A Minibinder on a Winged Helix-Turn-Helix Domain

On one helix of this target, a phenylalanine turns its aromatic ring outward, where a binder can cover it. Water is a poor partner for such a ring, so it makes a natural anchor for greasy side chains. Around it lie charged residues, mostly glutamates and lysines, which ask for something different. The target is an ArnR1-like winged helix-turn-helix domain-containing protein from an archaeon, and the sequence shown may be only one domain of it. The binder is a minibinder of 93 residues.

Target sequence: MTNFAEKYLKDTLKAIYSFGSNLITVRRIRTYLRIKGSDRSKISLISRSLKLLERDGFLKRNGSRNPMSYKIVFLKEELTIPEIVFCIMKEKKISR

Starting binder sequence: QTALDLILEMAATKDPAKARELIRKLVEAMAKASKGYQEVIVRLFAAGLNDKGLQAVKRANRDFLLQEVDKNAKNIDPEIARLFKRVINEPDQ

Co-folded model of the target and the binder:
Amino acid sequence: MTNFAEKYLKDTLKAIYSFGSNLITVRRIRTYLRIKGSDRSKISLISRSLKLLERDGFLKRNGSRNPMSYKIVFLKEELTIPEIVFCIMKEKKISR
Amino acid sequence: QTALDLILEMAATKDPAKARELIRKLVEAMAKASKGYQEVIVRLFAAGLNDKGLQAVKRANRDFLLQEVDKNAKNIDPEIARLFKRVINEPDQ
Repeated sequence: MTNFAEKYLKDTLKAIYSFGSNLITVRRIRTYLRIKGSDRSKISLISRSLKLLERDGFLKRNGSRNPMSYKIVFLKEELTIPEIVFCIMKEKKISR
Repeated sequence: QTALDLILEMAATKDPAKARELIRKLVEAMAKASKGYQEVIVRLFAAGLNDKGLQAVKRANRDFLLQEVDKNAKNIDPEIARLFKRVINEPDQ
């Protein structure tokens, strides 16, 4: 677990929870976090956070015609940012 | 109070009566939740088993955990209940 990976996961989730719609893109998150489009390293960390969230079932990639966008697949009112972070950072898989 | 809060408190307590109260609250929270959150609760519990305190509570209360799941089974997705029981029955390492 790296400090930057967890930080950007938390910040990405803060952005996701601030949106009024379920449409999630790197651009919307970057804009919320006030990260310039030229900051490739920070944008890469956001993109990796979205991939982690998709891998672990919290986001789903939109249909094949939507480049780089995701949909929320959980109820924000039931699930908290600490719970999502705990799932992603503390448990890697349920084995056997 | 979130499922994570219940799990962390469960891991920290040494009081058997408190542990059983927290277990009941966790399973009741699962039964009231959407299917998606029911799955998250199982994942949170499984992740919490990295802590030796929670391992000890699970071991000491295995039968009670299974009883609470069965008592609430009509409100828990059958596949999620099966997964949770597998986690409950898994030996500690």

The phenylalanine is target F86. In the starting complex, binder L4, on helix 1, and L44 and A47, on helix 3, all packed against it. Nearby, target E83 took backbone hydrogen bonds from binder A3 and L4. At one edge, binder S34 and Y37 met target E78; farther along, binder R43 reached target D56 and F58. At the other edge, binder A46 and V87 touched target I94, near the end of the chain. Structures and outcomes here are all computed, not measured, and experiments might show different effects on binding. Each trial was compared with the best design so far, called the parent; the starting design was the first parent.

The first trial made the swap Y37L. The sequence containing Y37L was predicted to bind the target more loosely, so the parent stayed as it was. Y37, on helix 3 of the binder, had packed on target E78, L79 and E83, and its side chain had hydrogen-bonded to E83. L37 kept only the packing on E78. Leucine has no polar group to offer a glutamate, which probably accounts for part of the loss.

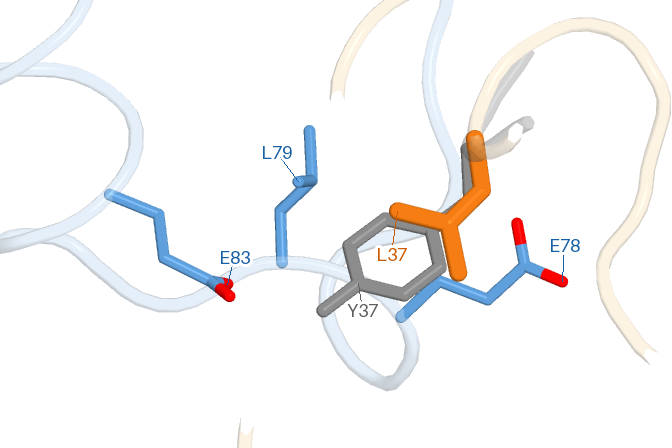
Close-up of Y37L with target residues E78, L79 and E83; the old side chain is gray, the new one orange and the target blue. These views use one predicted model apiece and draw its polar contacts as dashes; the text counts only contacts that most of the models share.

The second trial made the swap S34F, in the loop just before helix 3. The predicted outcome of S34F for engagement of the target was a large loss, and the parent was kept. S34 had hydrogen-bonded to target E78 through both its backbone and its side chain. For F34 the model found no placement it could trust. Phenylalanine cannot replace the serine hydroxyl's hydrogen bond, a likely reason for the harm.

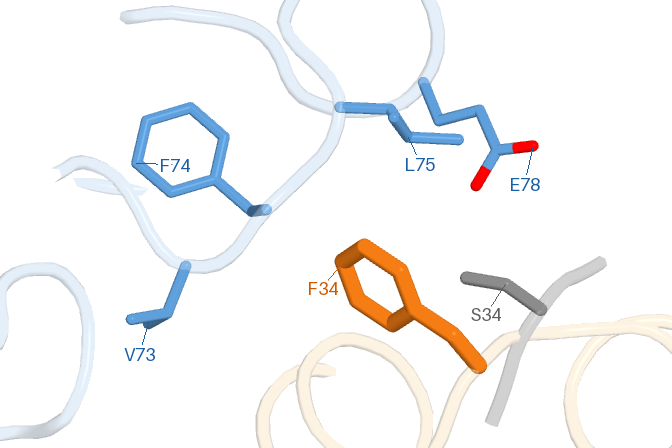
Close-up of S34F with target residues V73, F74, L75 and E78.

The third trial joined two swaps, Y37H+R86Q. Once Y37H+R86Q was introduced, the binder was predicted to become neither clearly tighter nor clearly weaker, and the parent was not replaced. H37 still packed on target E78 and L79, and its side chain gained a hydrogen bond to the backbone of E78, but the contacts with E83 were gone. On helix 5, R86 had only grazed target R96, whereas the side chain of Q86 hydrogen-bonded to the backbone of S95. New polar contacts may have made up for the lost ones.

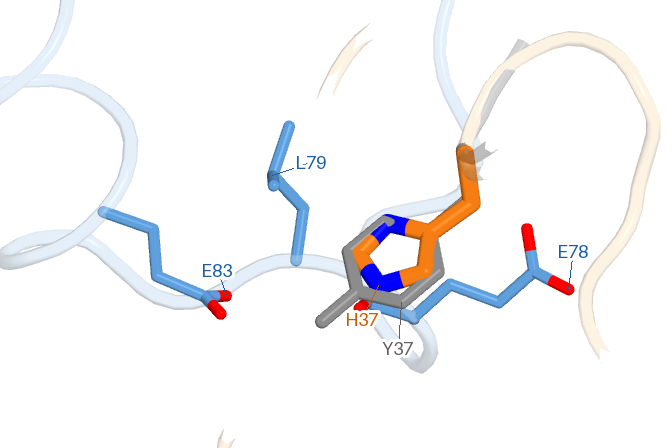
Close-up of Y37H with target residues E78, L79 and E83.

The fourth trial joined L44K+A47S, both on helix 3. The L44K+A47S variant's predicted grip on the target was much looser than before, and the parent stayed. L44 had packed on target E83, F86 and C87, and A47 on F86, K90 and E91. Neither new side chain had a dependable position in the model. A charged lysine is a poor substitute for leucine beside a phenylalanine, but the trial cannot divide the blame between the two swaps.

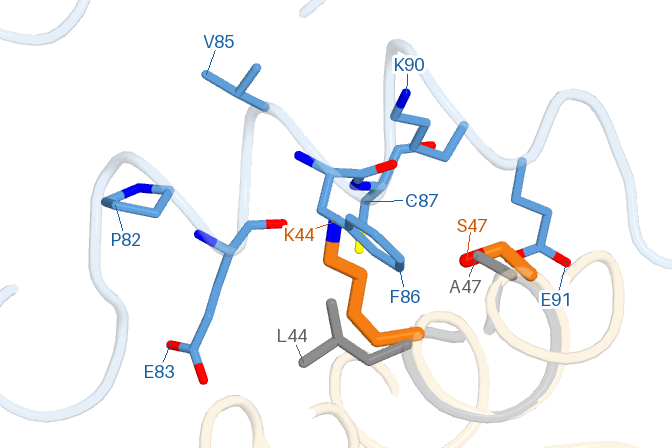
Close-up of L44K and A47S, laid onto the earlier design's pose, with target residues P82, E83, V85, F86, C87, K90 and E91.

The fifth trial joined Y37L+R43Q. The sequence containing Y37L+R43Q was predicted to bind the target far more loosely, and the parent was retained. The side chain of R43, on helix 3, had hydrogen-bonded to the backbone of target D56 and packed on F58. The model placed neither L37 nor Q43 with confidence. Y37L alone had been a smaller loss, so R43Q probably added to the damage; glutamine is shorter than arginine and carries no charge.

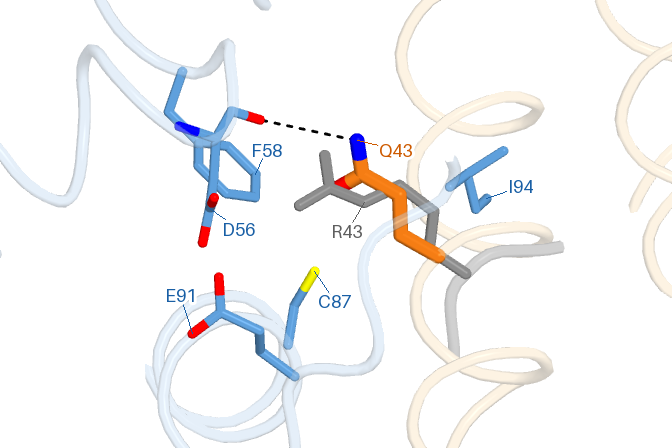
Close-up of R43Q with target residues D56, F58, C87, E91 and I94.

The sixth trial made the swap V40W, in the middle of helix 3. The predicted outcome of V40W for engagement of the target was a loss, and the parent went on unchanged. V40 had packed only on target L79. W40 touched far more: it packed on F58, L79, E83, I84 and C87 and hydrogen-bonded to E83. Yet the backbone hydrogen bonds from binder A3 and L4 to E83, and from S34 to E78, disappeared. The bulky ring may have gained its contacts at the cost of that network.

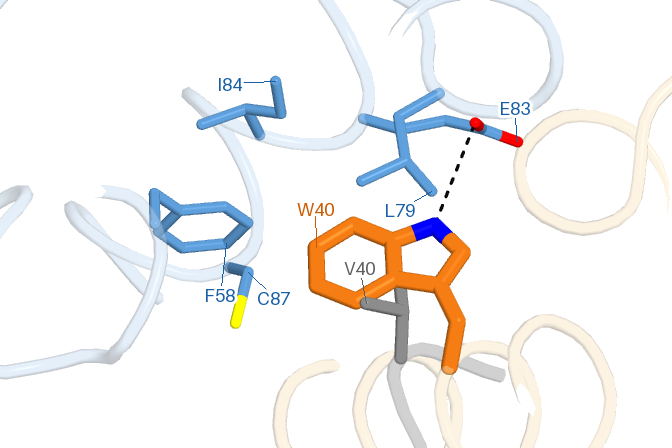
Close-up of V40W with target residues F58, L79, E83, I84 and C87.

The seventh trial joined three swaps, L44F+A46G+R86A. Once L44F+A46G+R86A was introduced, the binder was predicted to become a much weaker one, and the parent was kept. L44 had covered target E83, F86 and C87, A46 had packed on I94, and R86 had made only slight contact with R96. None of the replacements was placed reliably. The larger ring at 44 may have fitted poorly where leucine sat, though the three effects cannot be separated.

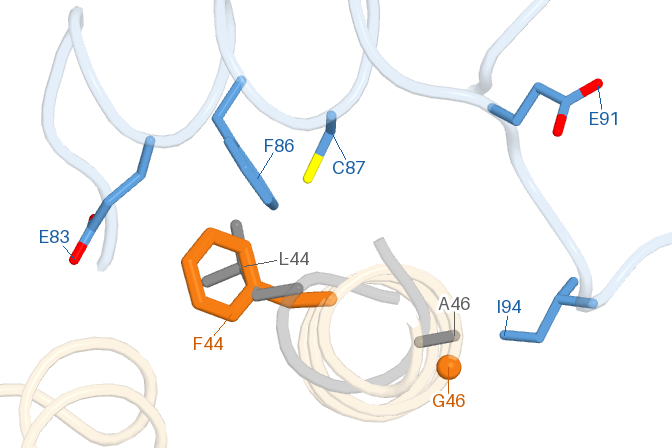
Close-up of L44F and A46G with target residues E83, F86, C87, E91 and I94.

The eighth trial made the swap A33M, in the loop before helix 3. The A33M variant's predicted grip on the target was looser than before, and the parent stayed. Both A33 and M33 merely brushed target E78, so the contacts do not explain the loss.

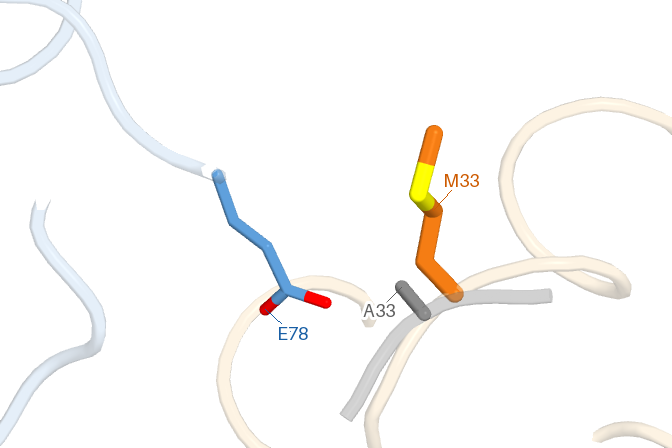
Close-up of A33M with target residue E78.

The ninth trial made the swap T2Y, near the start of the binder. The sequence containing T2Y was predicted to bind the target more loosely, and the parent was not replaced. T2 had lightly touched target T80 and E83; Y2 held no lasting contact. Binder Q1 gained hydrogen bonds to T80 and E83, but the backbone bonds from A3 and L4 to E83, and from S34 to E78, were lost. The bulkier tyrosine may have disturbed this end of the binder.

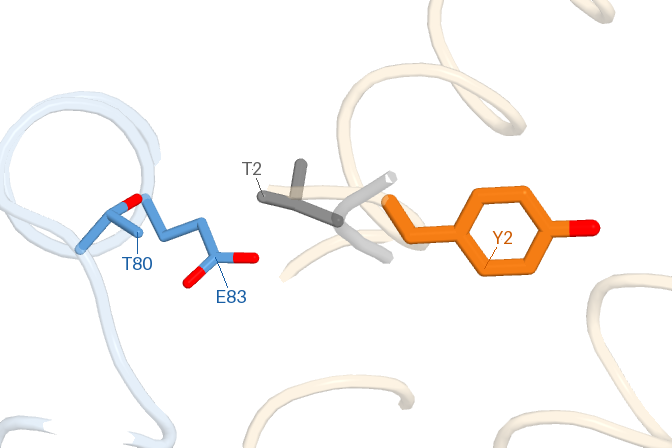
Close-up of T2Y with target residues T80 and E83.

The tenth trial joined A33G+A46Y. The predicted outcome of A33G+A46Y for engagement of the target was an improvement, and this design became the new parent. G33 still only skimmed target E78. A46 had packed on I94 alone, while Y46 packed on K92, K93 and I94. Y37 lost its contacts with E83, and A47 its packing on E91, but V40 gained F58. A tyrosine ring can lie against both isoleucine and the carbon chains of lysines, a plausible source of the gain, though A33G was not tested alone.

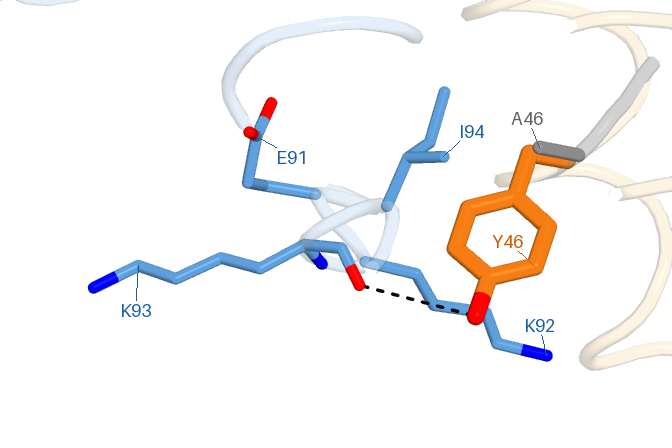
Close-up of A46Y with target residues E91, K92, K93 and I94.

The eleventh trial joined L4M+N50R. Once L4M+N50R was introduced, the binder was predicted to become a far weaker one, and the parent held its place. L4 had packed on target P82, E83 and F86, with a backbone hydrogen bond to E83; N50, on helix 3, had packed on K92. Neither replacement had a trustworthy pose. An arginine near K92 could suffer from like charges, but M4 may be equally to blame.

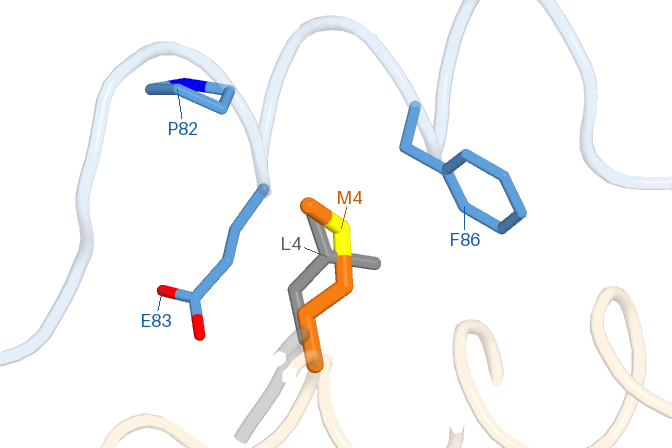
Close-up of L4M with target residues P82, E83 and F86.

The twelfth trial made the swap L4I. The L4I variant's predicted grip on the target was much looser than before, and the parent was kept. The same contacts with P82, E83 and F86 were at stake, and I4 was not placed with confidence. Isoleucine is as greasy as leucine but branches closer to the backbone, so shape, rather than polarity, probably mattered.

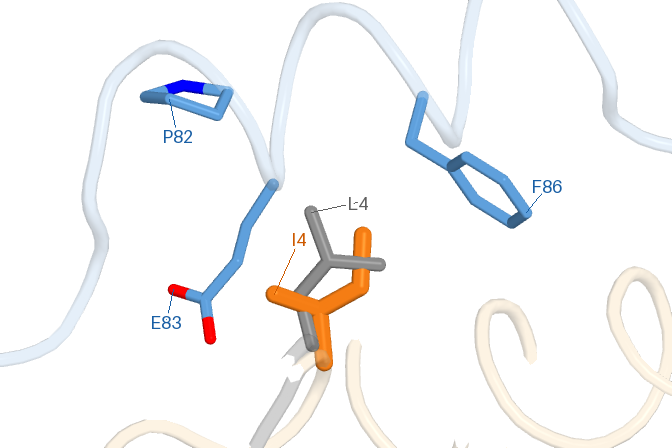
Close-up of L4I with target residues P82, E83 and F86.

The thirteenth trial joined Y37H+R86Q+D92N. The sequence containing Y37H+R86Q+D92N was predicted to bind the target more tightly, and it became the new parent. H37 kept the packing on target E78 and L79 and added a side-chain hydrogen bond to the backbone of E78. Q86 kept a bond to the backbone of S95 but gave up R86's contacts with R96. Residue 92, in the loop at the binder's end, had no lasting contact before or after, and V40 lost F58. The contacts do not settle why this gained when Y37H+R86Q had made no clear difference in the earlier parent; D92N or the changed background could be responsible.

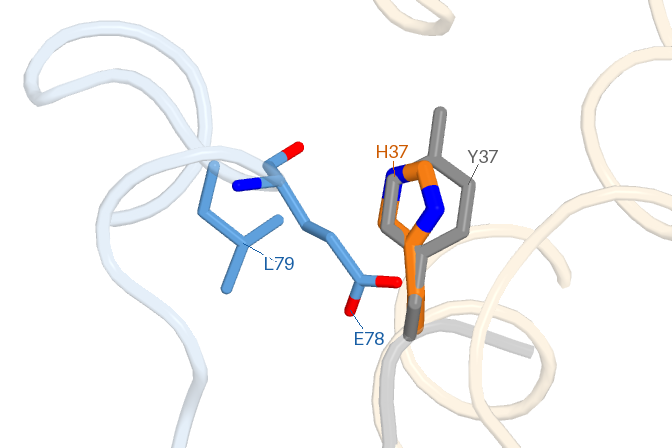
Close-up of Y37H with target residues E78 and L79.

The fourteenth trial joined E39D+V40T+A47N, all on helix 3. The predicted outcome of E39D+V40T+A47N for engagement of the target was a large loss, and the parent remained. E39 had formed a salt bridge with target R96; the shorter D39 made no lasting contact. T40 still packed on L79. N47 kept F86 and K90, added E91, and hydrogen-bonded to the backbone of C87 and K92, while N50 lost its bond to the backbone of K90. The lost salt bridge may have contributed, but the swaps were not tested apart.

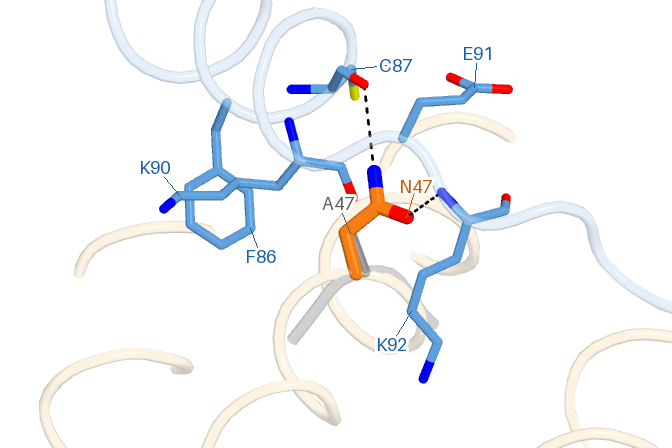
Close-up of A47N with target residues F86, C87, K90, E91 and K92.

The fifteenth trial joined H37R+N92D. Once H37R+N92D was introduced, the binder was predicted to become a weaker one, and the parent was kept. R37 retained H37's contacts with E78 and L79 and even added a salt bridge with E83. Residue 92 again had no steady contact. The listed contacts therefore do not explain the loss, which could belong to either swap.

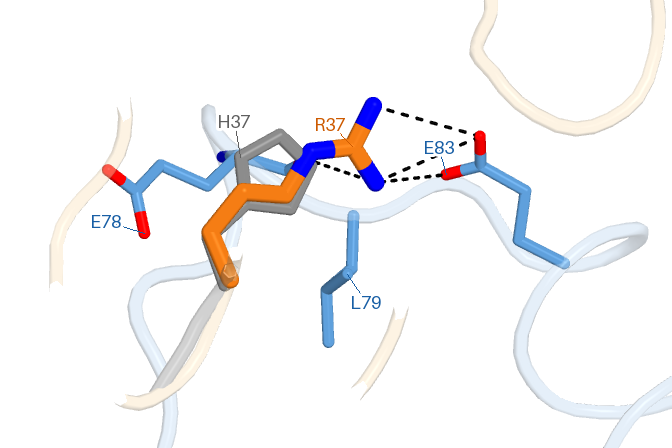
Close-up of H37R with target residues E78, L79 and E83.

The sixteenth trial made the swap G36F, at the start of helix 3. The G36F variant's predicted grip on the target was tighter than before, and it became the new parent. G36 had no lasting contact, whereas F36 packed on target G57, F58, V73, F74 and L79. An aromatic side chain suits such a largely greasy patch, which probably explains the gain.

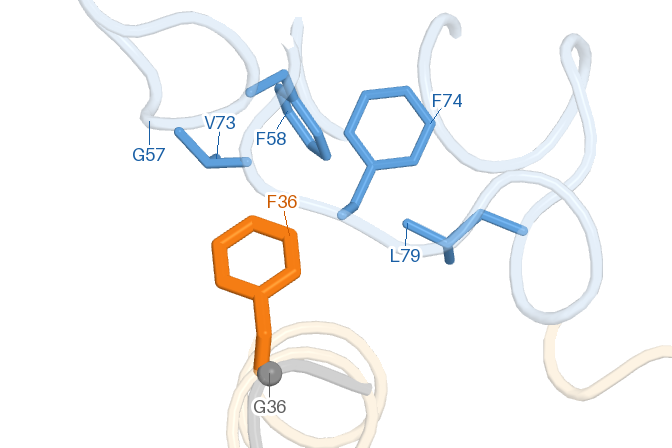
Close-up of G36F with target residues G57, F58, V73, F74 and L79.

That was the last trial, and its design was the best overall, predicted to bind far better than the start. It carries A33G+G36F+Y37H+A46Y+R86Q+D92N.

Final binder sequence: QTALDLILEMAATKDPAKARELIRKLVEAMAKGSKFHQEVIVRLFYAGLNDKGLQAVKRANRDFLLQEVDKNAKNIDPEIARLFKQVINEPNQ

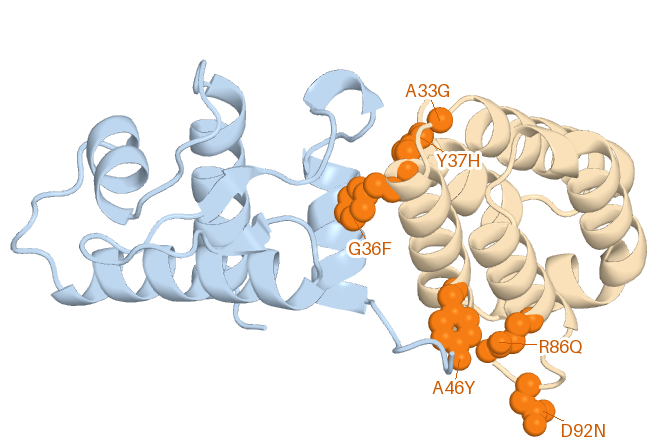
The whole final complex, with the target pale blue, the binder pale orange and the side chains that differ from the start shown as orange spheres.

The predictions favor a binder that covers target F86 with closely fitted, greasy side chains. Leucine at 4 is the clearest case, since even isoleucine cost a great deal. Leucine at 44 and alanine at 47 also look worth keeping, though their replacements were tried only in company. Position 36 wants a large aromatic side chain for the patch around F58 and F74. Position 46 seems to want tyrosine against K92 and I94, with the doubt that A33G came with it.

The polar positions need more exact matches. Serine at 34 suits E78, and arginine at 43 probably earns its place beside D56 and F58. Position 37 favors a ring with a polar group: leucine did worse, and so did arginine, though it arrived with N92D. Glutamate at 39 may matter for R96. What to avoid is bulk without regard to place: an aromatic ring was predicted to help at 36 but to hurt at 2, 34 and 40. Nor do added contacts guarantee a gain, as tryptophan at 40 showed, so the backbone hydrogen bonds to E78 and E83 deserve protection.